The starting design is a nanobody of 113 residues, set against a DUF3617 family protein from the Telluria group.

Target sequence: MRHITKGFLAGALIFGFAFAAPQNTWDGTYSAFSGYFLLYSNDLAEKAPPTKADRRASFAVQGAIAKTLFESIGPDQKDACGASTDLRIRSRGDLSCTHYKPDKKNPYTCHFGLDLKTGKSIAGSIC

Starting nanobody: DVQLQASGGGSVQAGGSLRLSCVASQNISRLFTLGWYRQVPGSQRERVALIYGRRIIYAGSVEGRFTISRDNAKNSIYLQMNNLKPEDSAVYYCRAERFENYWGQGTQVTVSS

The two are predicted to dock like this:
Amino acid sequence: MRHITKGFLAGALIFGFAFAAPQNTWDGTYSAFSGYFLLYSNDLAEKAPPTKADRRASFAVQGAIAKTLFESIGPDQKDACGASTDLRIRSRGDLSCTHYKPDKKNPYTCHFGLDLKTGKSIAGSIC
Amino acid sequence: DVQLQASGGGSVQAGGSLRLSCVASQNISRLFTLGWYRQVPGSQRERVALIYGRRIIYAGSVEGRFTISRDNAKNSIYLQMNNLKPEDSAVYYCRAERFENYWGQGTQVTVSS
């Protein structure tokens, strides 16, 4: 008579803890954001309704993504476009972000744009 | 919300000068467009001068006579109006844009011949 002793691993408990992984762990999924967009033609200073031949988008994002973008670029621009004790400005390429301290609801805003004919990055705001 | 207060209007003889001021309730660098418009009774508002970023645009009828400027430290925009003509008589409104349009209450300019 062969007695087979089978050891059980606690692997099921380890799988249970994998489901409870910390929520701040990166998992490769999308997060929602809020903001504004404008479709236009010409430049932002003389913006017009978009046309088939000239279509551009300006995006403004707010909330957590805007704070993350602001914190990911730097340094603060000291002499840019109305920078002050209340308004911090950062930019990198076509990305421009502001931190407006008095706005407790949406203190961070970031702008970027696309040329919809070409898919290429453009500025989303003018400084 | 952005609140705008316009001032500096008045009566002046043709050839005279006036300086309009507009004070904003927020840092004007966070605003996209800053400008001056004017209206005579019975007509629609017309653009006089506009700042968008570093670009400045004037109505042809005022170019060379009017100068728009800004002072970010004072959250203010200005319209210097020189060589005034009777045709410049109107209510002048300051405008700001950040996602929405914001208008001042207006200031009367009267130019007599």
């Amino acid at each position: 008579m062969r007695h087979i002793t089978k050891g059980f691993l606690a692997g099921a408990l380890i799988f249970g803890f994998a489901f409870a992984a910390p929520q701040n762990t990166w998992d490769g999924t999308y997060s929602a954001f809020s903001g504004y967009f404008l479709l236009y033609s010409n430049d932002l200073a003389e913006k017009a309704p978009p046309t088939k031949a000239d279509r551009r988008a300006s995006f403004a994002v707010q909330g957590a993504i805007a704070k993350t973008l602001f914190e990911s670029i730097g340094p603060d621009q000291k002499d840019a476009c109305g920078a002050s004790t209340d308004l911090r400005i950062r930019s990198r390429g076509d990305l421009s972000c502001t931190h407006y301290k008095p706005d407790k609801k949406n203190p961070y805003t970031c702008h970027f744009g696309l040329d919809l004919k070409t898919g290429k990055s453009i500025a989303g705001s003018i400084c | 919300d952005v609140q705008l207060q316009a001032s500096g209007g008045g009566s002046v003889q043709a050839g005279g000068s006036l300086r309009l001021s507009c004070v904003a309730s927020q840092n004007i660098s966070r605003l996209f467009t800053l400008g001056w418009y004017r209206q005579v009774p019975g007509s629609q508002r017309e653009r006089v001068a506009l700042i968008y970023g570093r670009r400045i645009i004037y109505a042809g009828s005022v170019e060379g006579r009017f100068t728009i400027s800004r002072d970010n430290a004072k959250n203010s925009i200005y319209l210097q109006m020189n060589n005034l003509k009777p045709e410049d008589s109107a209510v002048y409104y300051c405008r700001a844009e950040r996602f929405e349009n914001y208008w001042g209450q207006g200031t009367q300019v009267t130019v007599s011949s």

Numbering runs sequentially along each chain, not by an antibody scheme. All structures and binding effects here are model predictions, and experiments might show otherwise.

In CDR1, the binder's Asn27 and Ser29 hydrogen-bond to the target's stretch from Cys81 to Ser84, while the binder's Arg30 lies against target Tyr100 and forms a salt bridge with Asp103. In CDR2, Tyr52 covers target Leu44, Ala45 and Ile126, and Arg55 pairs with target Asp43 and Glu46. In CDR3, Glu97 pairs with target Lys47, Arg98 hydrogen-bonds to target Thr109, and Phe99 rests on target Tyr36, Ala60 and His111. Every substitution is made in the binder, on the running best.

Q: Is S29G+Y52I+R98L better, worse or a tie?

A: Predicted far worse. The model finds no convincing placement for this design. Glycine lacks the hydroxyl of Ser29, isoleucine lacks the broad ring that covers target Ile126, and leucine cannot make the side-chain hydrogen bond to target Thr109. Any of these could be responsible.

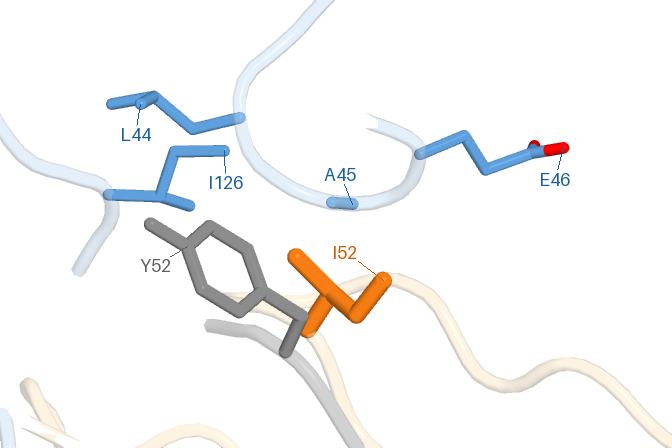
Y52I, overlaid on the earlier pose near target Leu44, Ala45 and Ile126, with the old side chain gray, the new one orange and the target blue. Throughout, dashed lines are the polar contacts of just the one model drawn; a bond that most other predictions lack is treated as absent in the text.

Q: Is G53S+I57V+F99W favourable or unfavourable for binding?

A: Strongly unfavourable, the model predicts, and again the pose is uncertain. Serine adds a side chain near target Ile126, valine shortens the one against target Glu46, and tryptophan enlarges the ring on target Tyr36. Crowding is possible, but we cannot locate the cause.

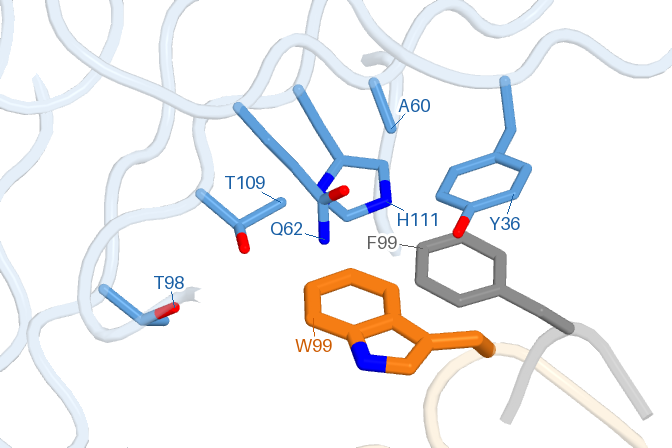
F99W beside target Tyr36, Ala60 and His111.

Q: Following R30S, how does the binder compare with the running best?

A: It is predicted to bind better, and becomes the running best. Arginine's salt bridge with target Asp103 goes, and serine only grazes target Gly82, Ser84 and Leu87. The pose shifts: the binder's Ser29 meets target Tyr100 and its Leu31 meets target Leu87 and Thr98, although hydrogen bonds to Ser84 and Gly82 are lost. A small residue probably lets CDR1 settle more comfortably.

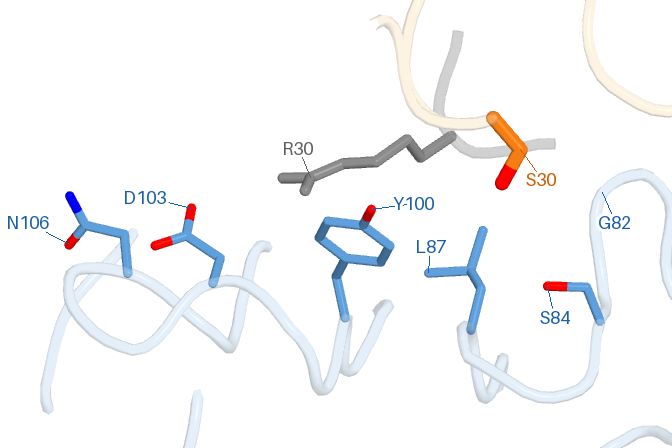
R30S among target Gly82, Leu87, Tyr100 and Asp103.

Q: Which tag fits N27Y+R98T: better, worse or tie?

A: Worse by a wide predicted margin. Tyr27 leans on target Tyr100 where asparagine made a hydrogen bond, and the binder's short Thr98 loses arginine's bond to target Thr109. The binder's Leu31 also parts from Tyr100. Ring contact apparently does not repay these losses.

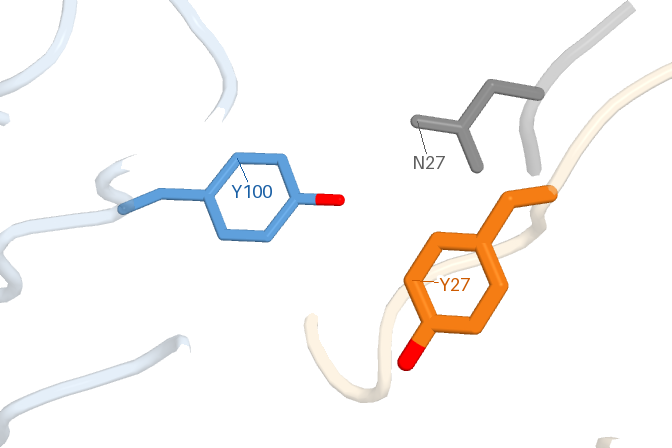
N27Y next to target Tyr100.

Q: Does S29Y+R55K favour binding?

A: Yes, in the prediction, and both substitutions carry forward. Tyr29 touches target Tyr100 as serine did, and Lys55, like arginine in this pose, lies along target Ile126. The binder's Leu31 leaves Tyr100. Tyrosine offers more surface, but the contacts do not really explain the gain.

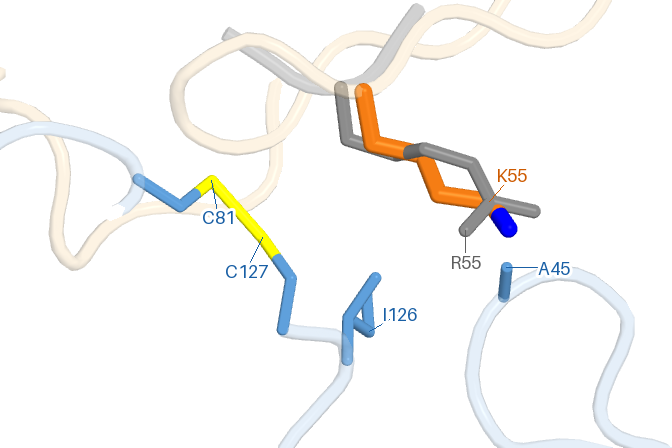
R55K near target Ala45, Cys81, Ile126 and Cys127.

Q: How does binding compare after S30V+L31R+E100R?

A: It is expected to be weaker. In CDR1, Val30 touches target Gly82 and Leu87 but lacks serine's hydrogen bond to the Gly82 backbone. Arg31 gives up leucine's hold on target Leu87 and Thr98, a patch that may suit an uncharged side chain. The binder's position 100 makes no lasting contact either way.

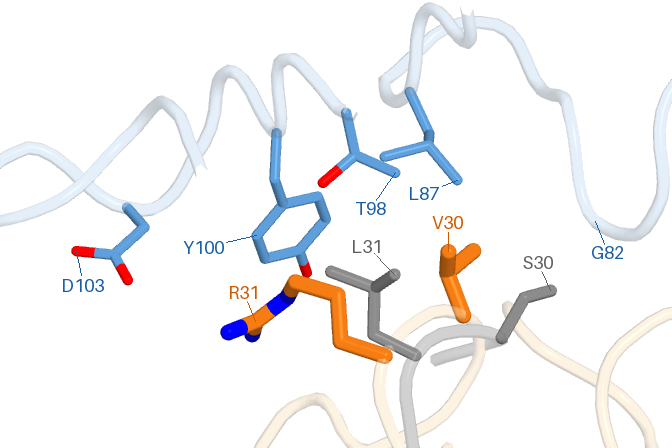
L31R and S30V near target Gly82, Leu87 and Thr98.

Q: Better, worse or a tie for L31R+I57L?

A: Worse, by prediction. This time Arg31 reaches target Leu87 and Tyr100, and Leu57 in CDR2 moves closer to target Ala45. However, the binder's Tyr29 leaves Tyr100 and its Ser30 leaves target Gly82. Arginine at 31 may unsettle the loop, though it is never tested alone.

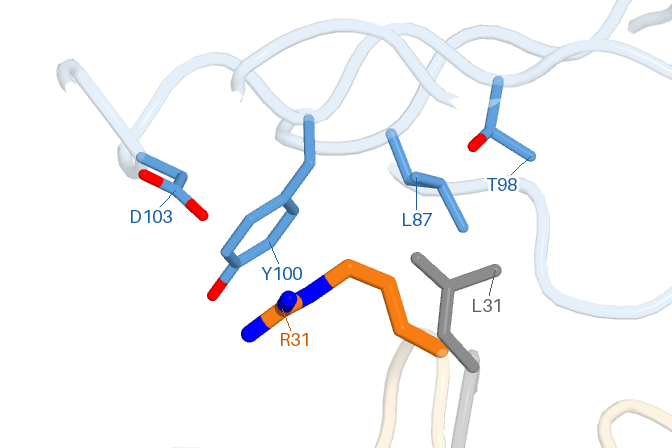
L31R beside target Leu87, Thr98 and Tyr100.

Q: Is Y29M+T33L favourable or unfavourable?

A: The computed effect is very unfavourable, with no reliable pose. Methionine replaces the CDR1 ring against target Tyr100, and leucine adds bulk where Thr33 just brushes target Ile126. Without new contacts to inspect, we cannot separate their effects.

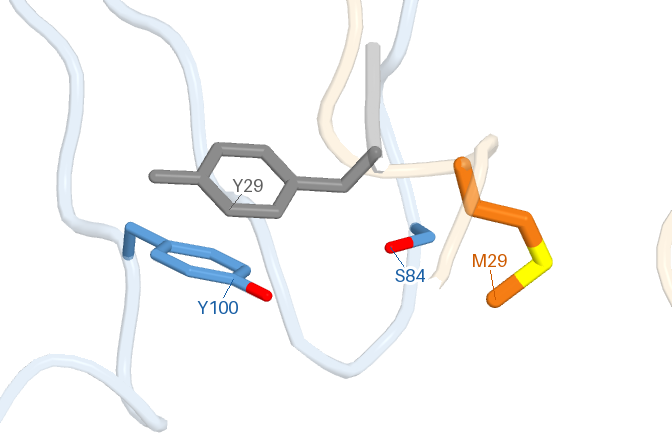
Y29M near target Ser84 and Tyr100.

Q: Where does Y29L+L34M+R54T stand against the running best?

A: It is modelled to bind better, and all three substitutions are kept. Leu29 lets go of target Tyr100, and position 34 stays out of the interface. In CDR2, Thr54 keeps contact with target Cys81 but drops arginine's hydrogen bonds to the backbone of Asp79 and Ala80.

Meanwhile the binder's Ser30 and Leu31 move from target Gly82 and Leu87 onto Tyr100, and its Tyr52 gains Cys81. This repacking may outweigh the lost hydrogen bonds, but no single substitution can take the credit.

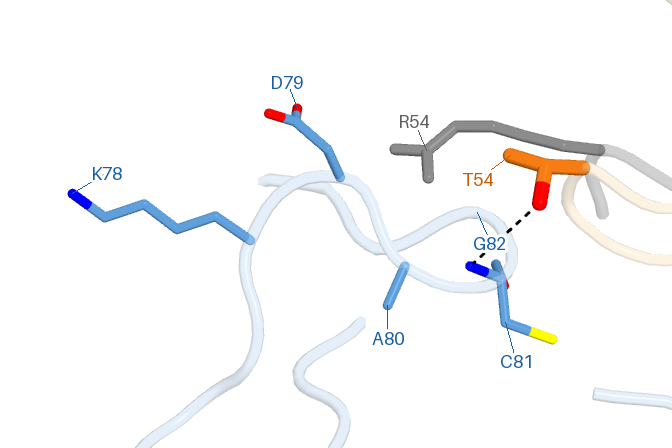
R54T beside target Asp79, Ala80 and Cys81.

Q: How should we tag G53I+T54Y+F99L?

A: As much worse in predicted binding. Ile53 adds contact with target Cys81, and Tyr54 extends to target Cys127. But Leu99 keeps only target Tyr36, losing Ala60, and the binder's Asn27 and Ser30 detach from target Tyr100. Added bulk in CDR2, a smaller residue in CDR3, or both may spoil the fit.

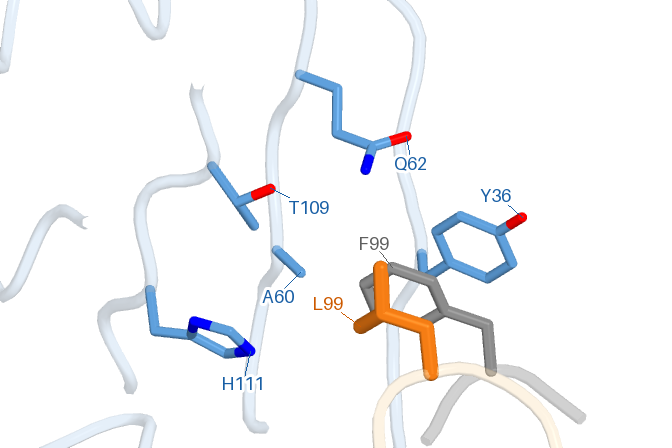
F99L facing target Tyr36, Ala60 and His111.

Q: Does G53V+F99Y help or hinder binding?

A: It hinders predicted binding. Val53 presses against target Cys81 and Gly82, while Tyr99 keeps phenylalanine's contacts and adds a hydrogen bond to target His111. Yet the binder's Arg98 loses target Thr109, and Asn27 and Ser30 lose target Tyr100. The local gains seem to cost more elsewhere.

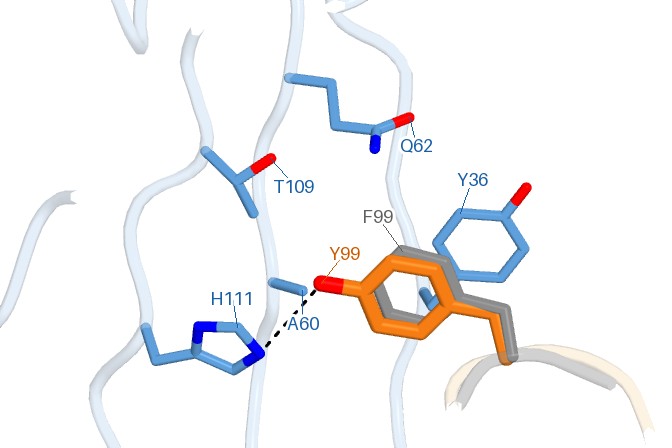
F99Y with target Tyr36, Ala60 and His111.

Q: Following L50I+I57L+R98H, how does the binder compare?

A: It is predicted to bind worse. In CDR2, Ile50 closes on target Ala45, and Leu57 keeps target Ala45 and Glu46. The shorter His98 loses target Thr109, as threonine did, which suggests arginine's reach matters. The salt bridge from the binder's framework Arg47 to target Glu46 also breaks, and CDR1 loosens from target Tyr100.

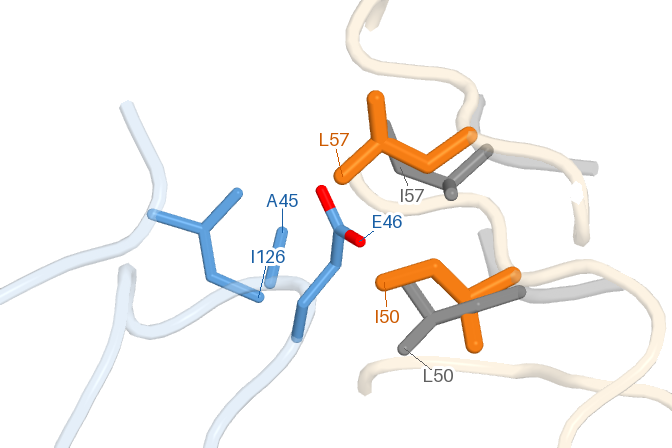
I57L and L50I near target Ala45, Glu46 and Ile126.

Q: Is T33D better, worse or a tie?

A: Far worse, the model says. Aspartate, like threonine, only skims target Ile126. The binder's Tyr52 trades target Cys81 for Ala45, and Asn27 and Ser30 lose target Tyr100. Since this substitution stands alone, it carries the blame. A charge beside a hydrophobic surface is plausibly costly, and the earlier design with leucine here hints that threonine's shape matters too.

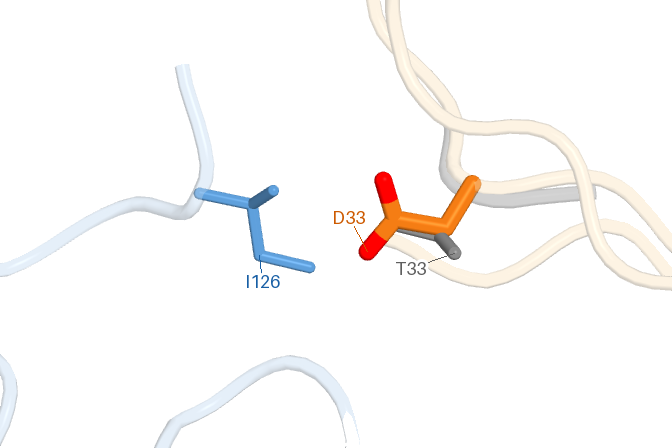
T33D next to target Ile126.

Q: Is S30G+Y52W favourable for binding?

A: No, it is predicted to be highly unfavourable. Gly30 has no side chain to offer target Tyr100, and the binder's Asn27 loses its hydrogen bond there. Trp52 keeps target Ile126 but exchanges Cys81 and Cys127 for Ala45. The larger ring may not fit tyrosine's site, though glycine could also loosen CDR1.

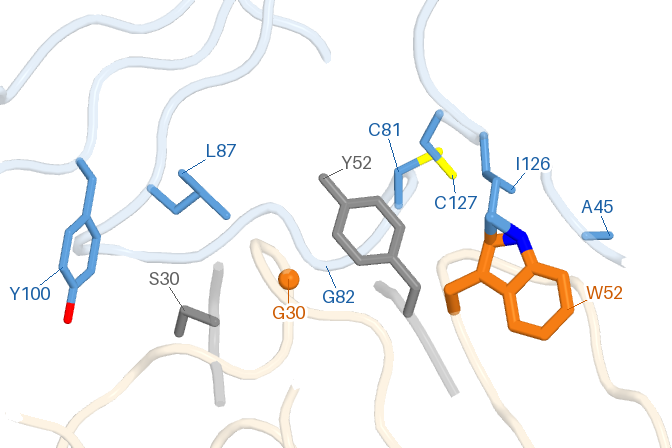
Y52W and S30G with target Ala45, Cys81, Tyr100, Ile126 and Cys127.

Q: How does the binder fare with S30A?

A: It is expected to bind comparably, so the running best stays. Alanine sits against target Tyr100 just as serine does. In this pose, small size appears to matter more than the hydroxyl.

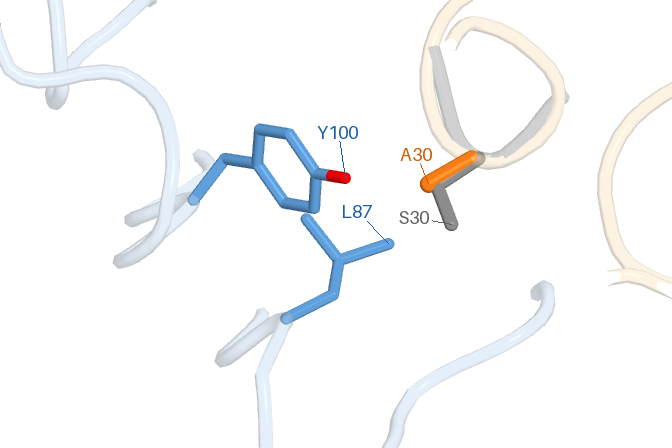
S30A near target Leu87 and Tyr100.

Q: Which tag does L31F+Y52Q earn?

A: Worse, with a large predicted drop. Phe31 keeps target Tyr100, but the neighbouring Ser30 loses it. Gln52 retains target Ile126 while giving up Cys81 and Cys127. A flexible polar chain probably covers this nonpolar patch less well than tyrosine, though phenylalanine may share the blame.

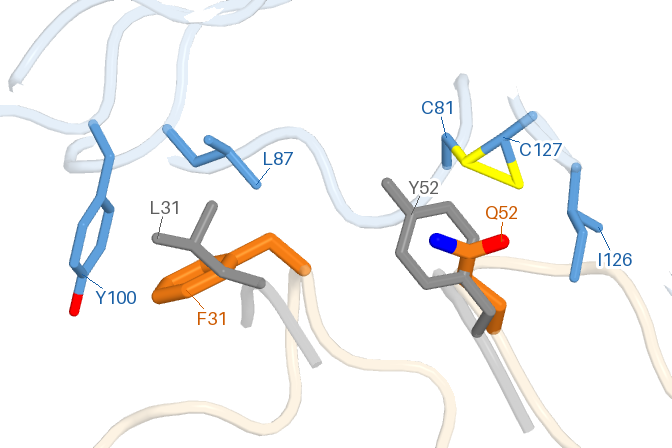
Y52Q and L31F with target Cys81, Tyr100, Ile126 and Cys127.

Q: Is L31M favourable or unfavourable?

A: Neither; it looks neutral in the model, and leucine stays. Methionine keeps target Tyr100 and adds Leu87, while the binder's Asn27 loses its hydrogen bond to Tyr100. A flexible hydrophobic residue seems acceptable here, and that bond is evidently not indispensable.

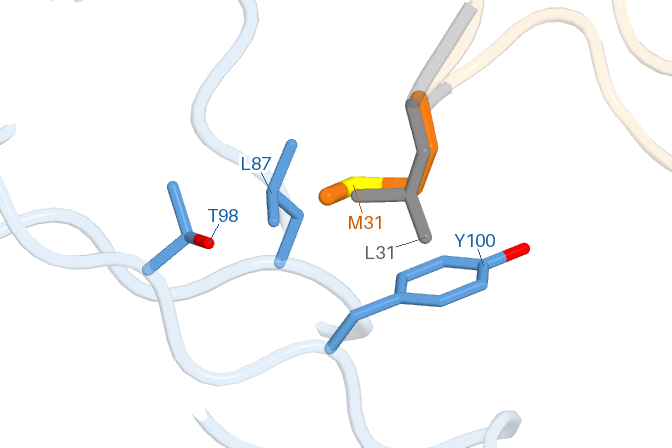
L31M among target Leu87, Thr98 and Tyr100.

Q: With L50W+T54I+F99L, how does binding compare with the running best?

A: It is predicted to be far weaker. Trp50 spreads over target Ala45 and Ile126, but Ile54 all but leaves target Cys81, and Leu99 again loses target Ala60. The binder's Asn27 and Ser30 come off target Tyr100, and its Arg47 loses close contact with target Glu46. Leucine may underfill the site at 99, though it is never tried alone.

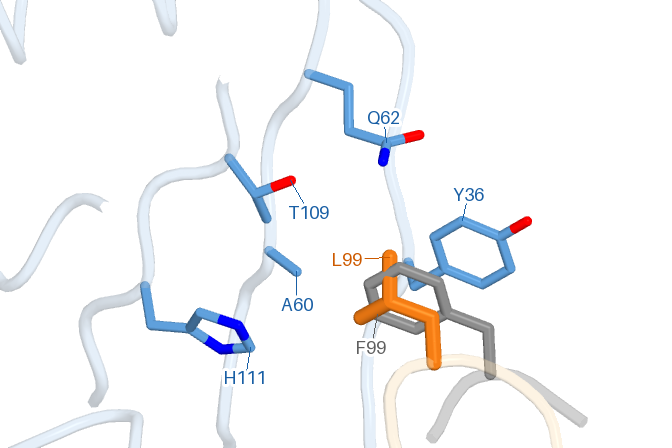
F99L against target Tyr36, Ala60 and His111.

The best design overall is the one reached with Y29L+L34M+R54T. Relative to the start it carries S29L+R30S+L34M+R54T+R55K, and it is predicted to bind far better, with a confidently modelled interface.

Final sequence: DVQLQASGGGSVQAGGSLRLSCVASQNILSLFTMGWYRQVPGSQRERVALIYGTKIIYAGSVEGRFTISRDNAKNSIYLQMNNLKPEDSAVYYCRAERFENYWGQGTQVTVSS

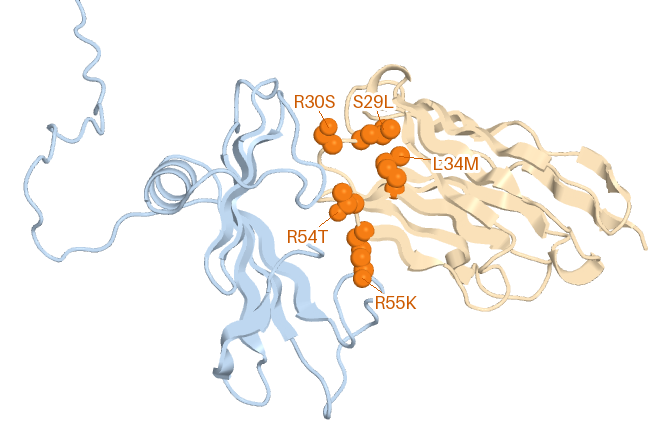
The final complex, with the target pale blue, the binder pale orange and the side chains that differ from the start as orange spheres.

What does this target want from a binder? At its Tyr100, the predictions favour a small residue at binder position 30, serine or alanine, beside leucine or methionine at 31, with Asn27 supplying a hydrogen bond. Over the target's Cys81, Ile126 and Cys127, they favour the binder's Tyr52, flanked by Thr54 and Lys55. The binder's Ile57 covers target Ala45 and Glu46, and salt bridges join binder Arg47 to target Glu46 and binder Glu97 to target Lys47. In CDR3, the favoured design keeps the long Arg98 for target Thr109 and the aromatic Phe99 for target Tyr36 and Ala60.

The clearest things to avoid in the binder are arginine at 30 and aspartate at 33. The predictions also disfavour arginine at 31, a side chain at 53, and replacing Tyr52, Arg98 or Phe99, although those changes come only in combinations. Throughout, a new contact tends to be worth little when it pulls the rest of the interface out of place.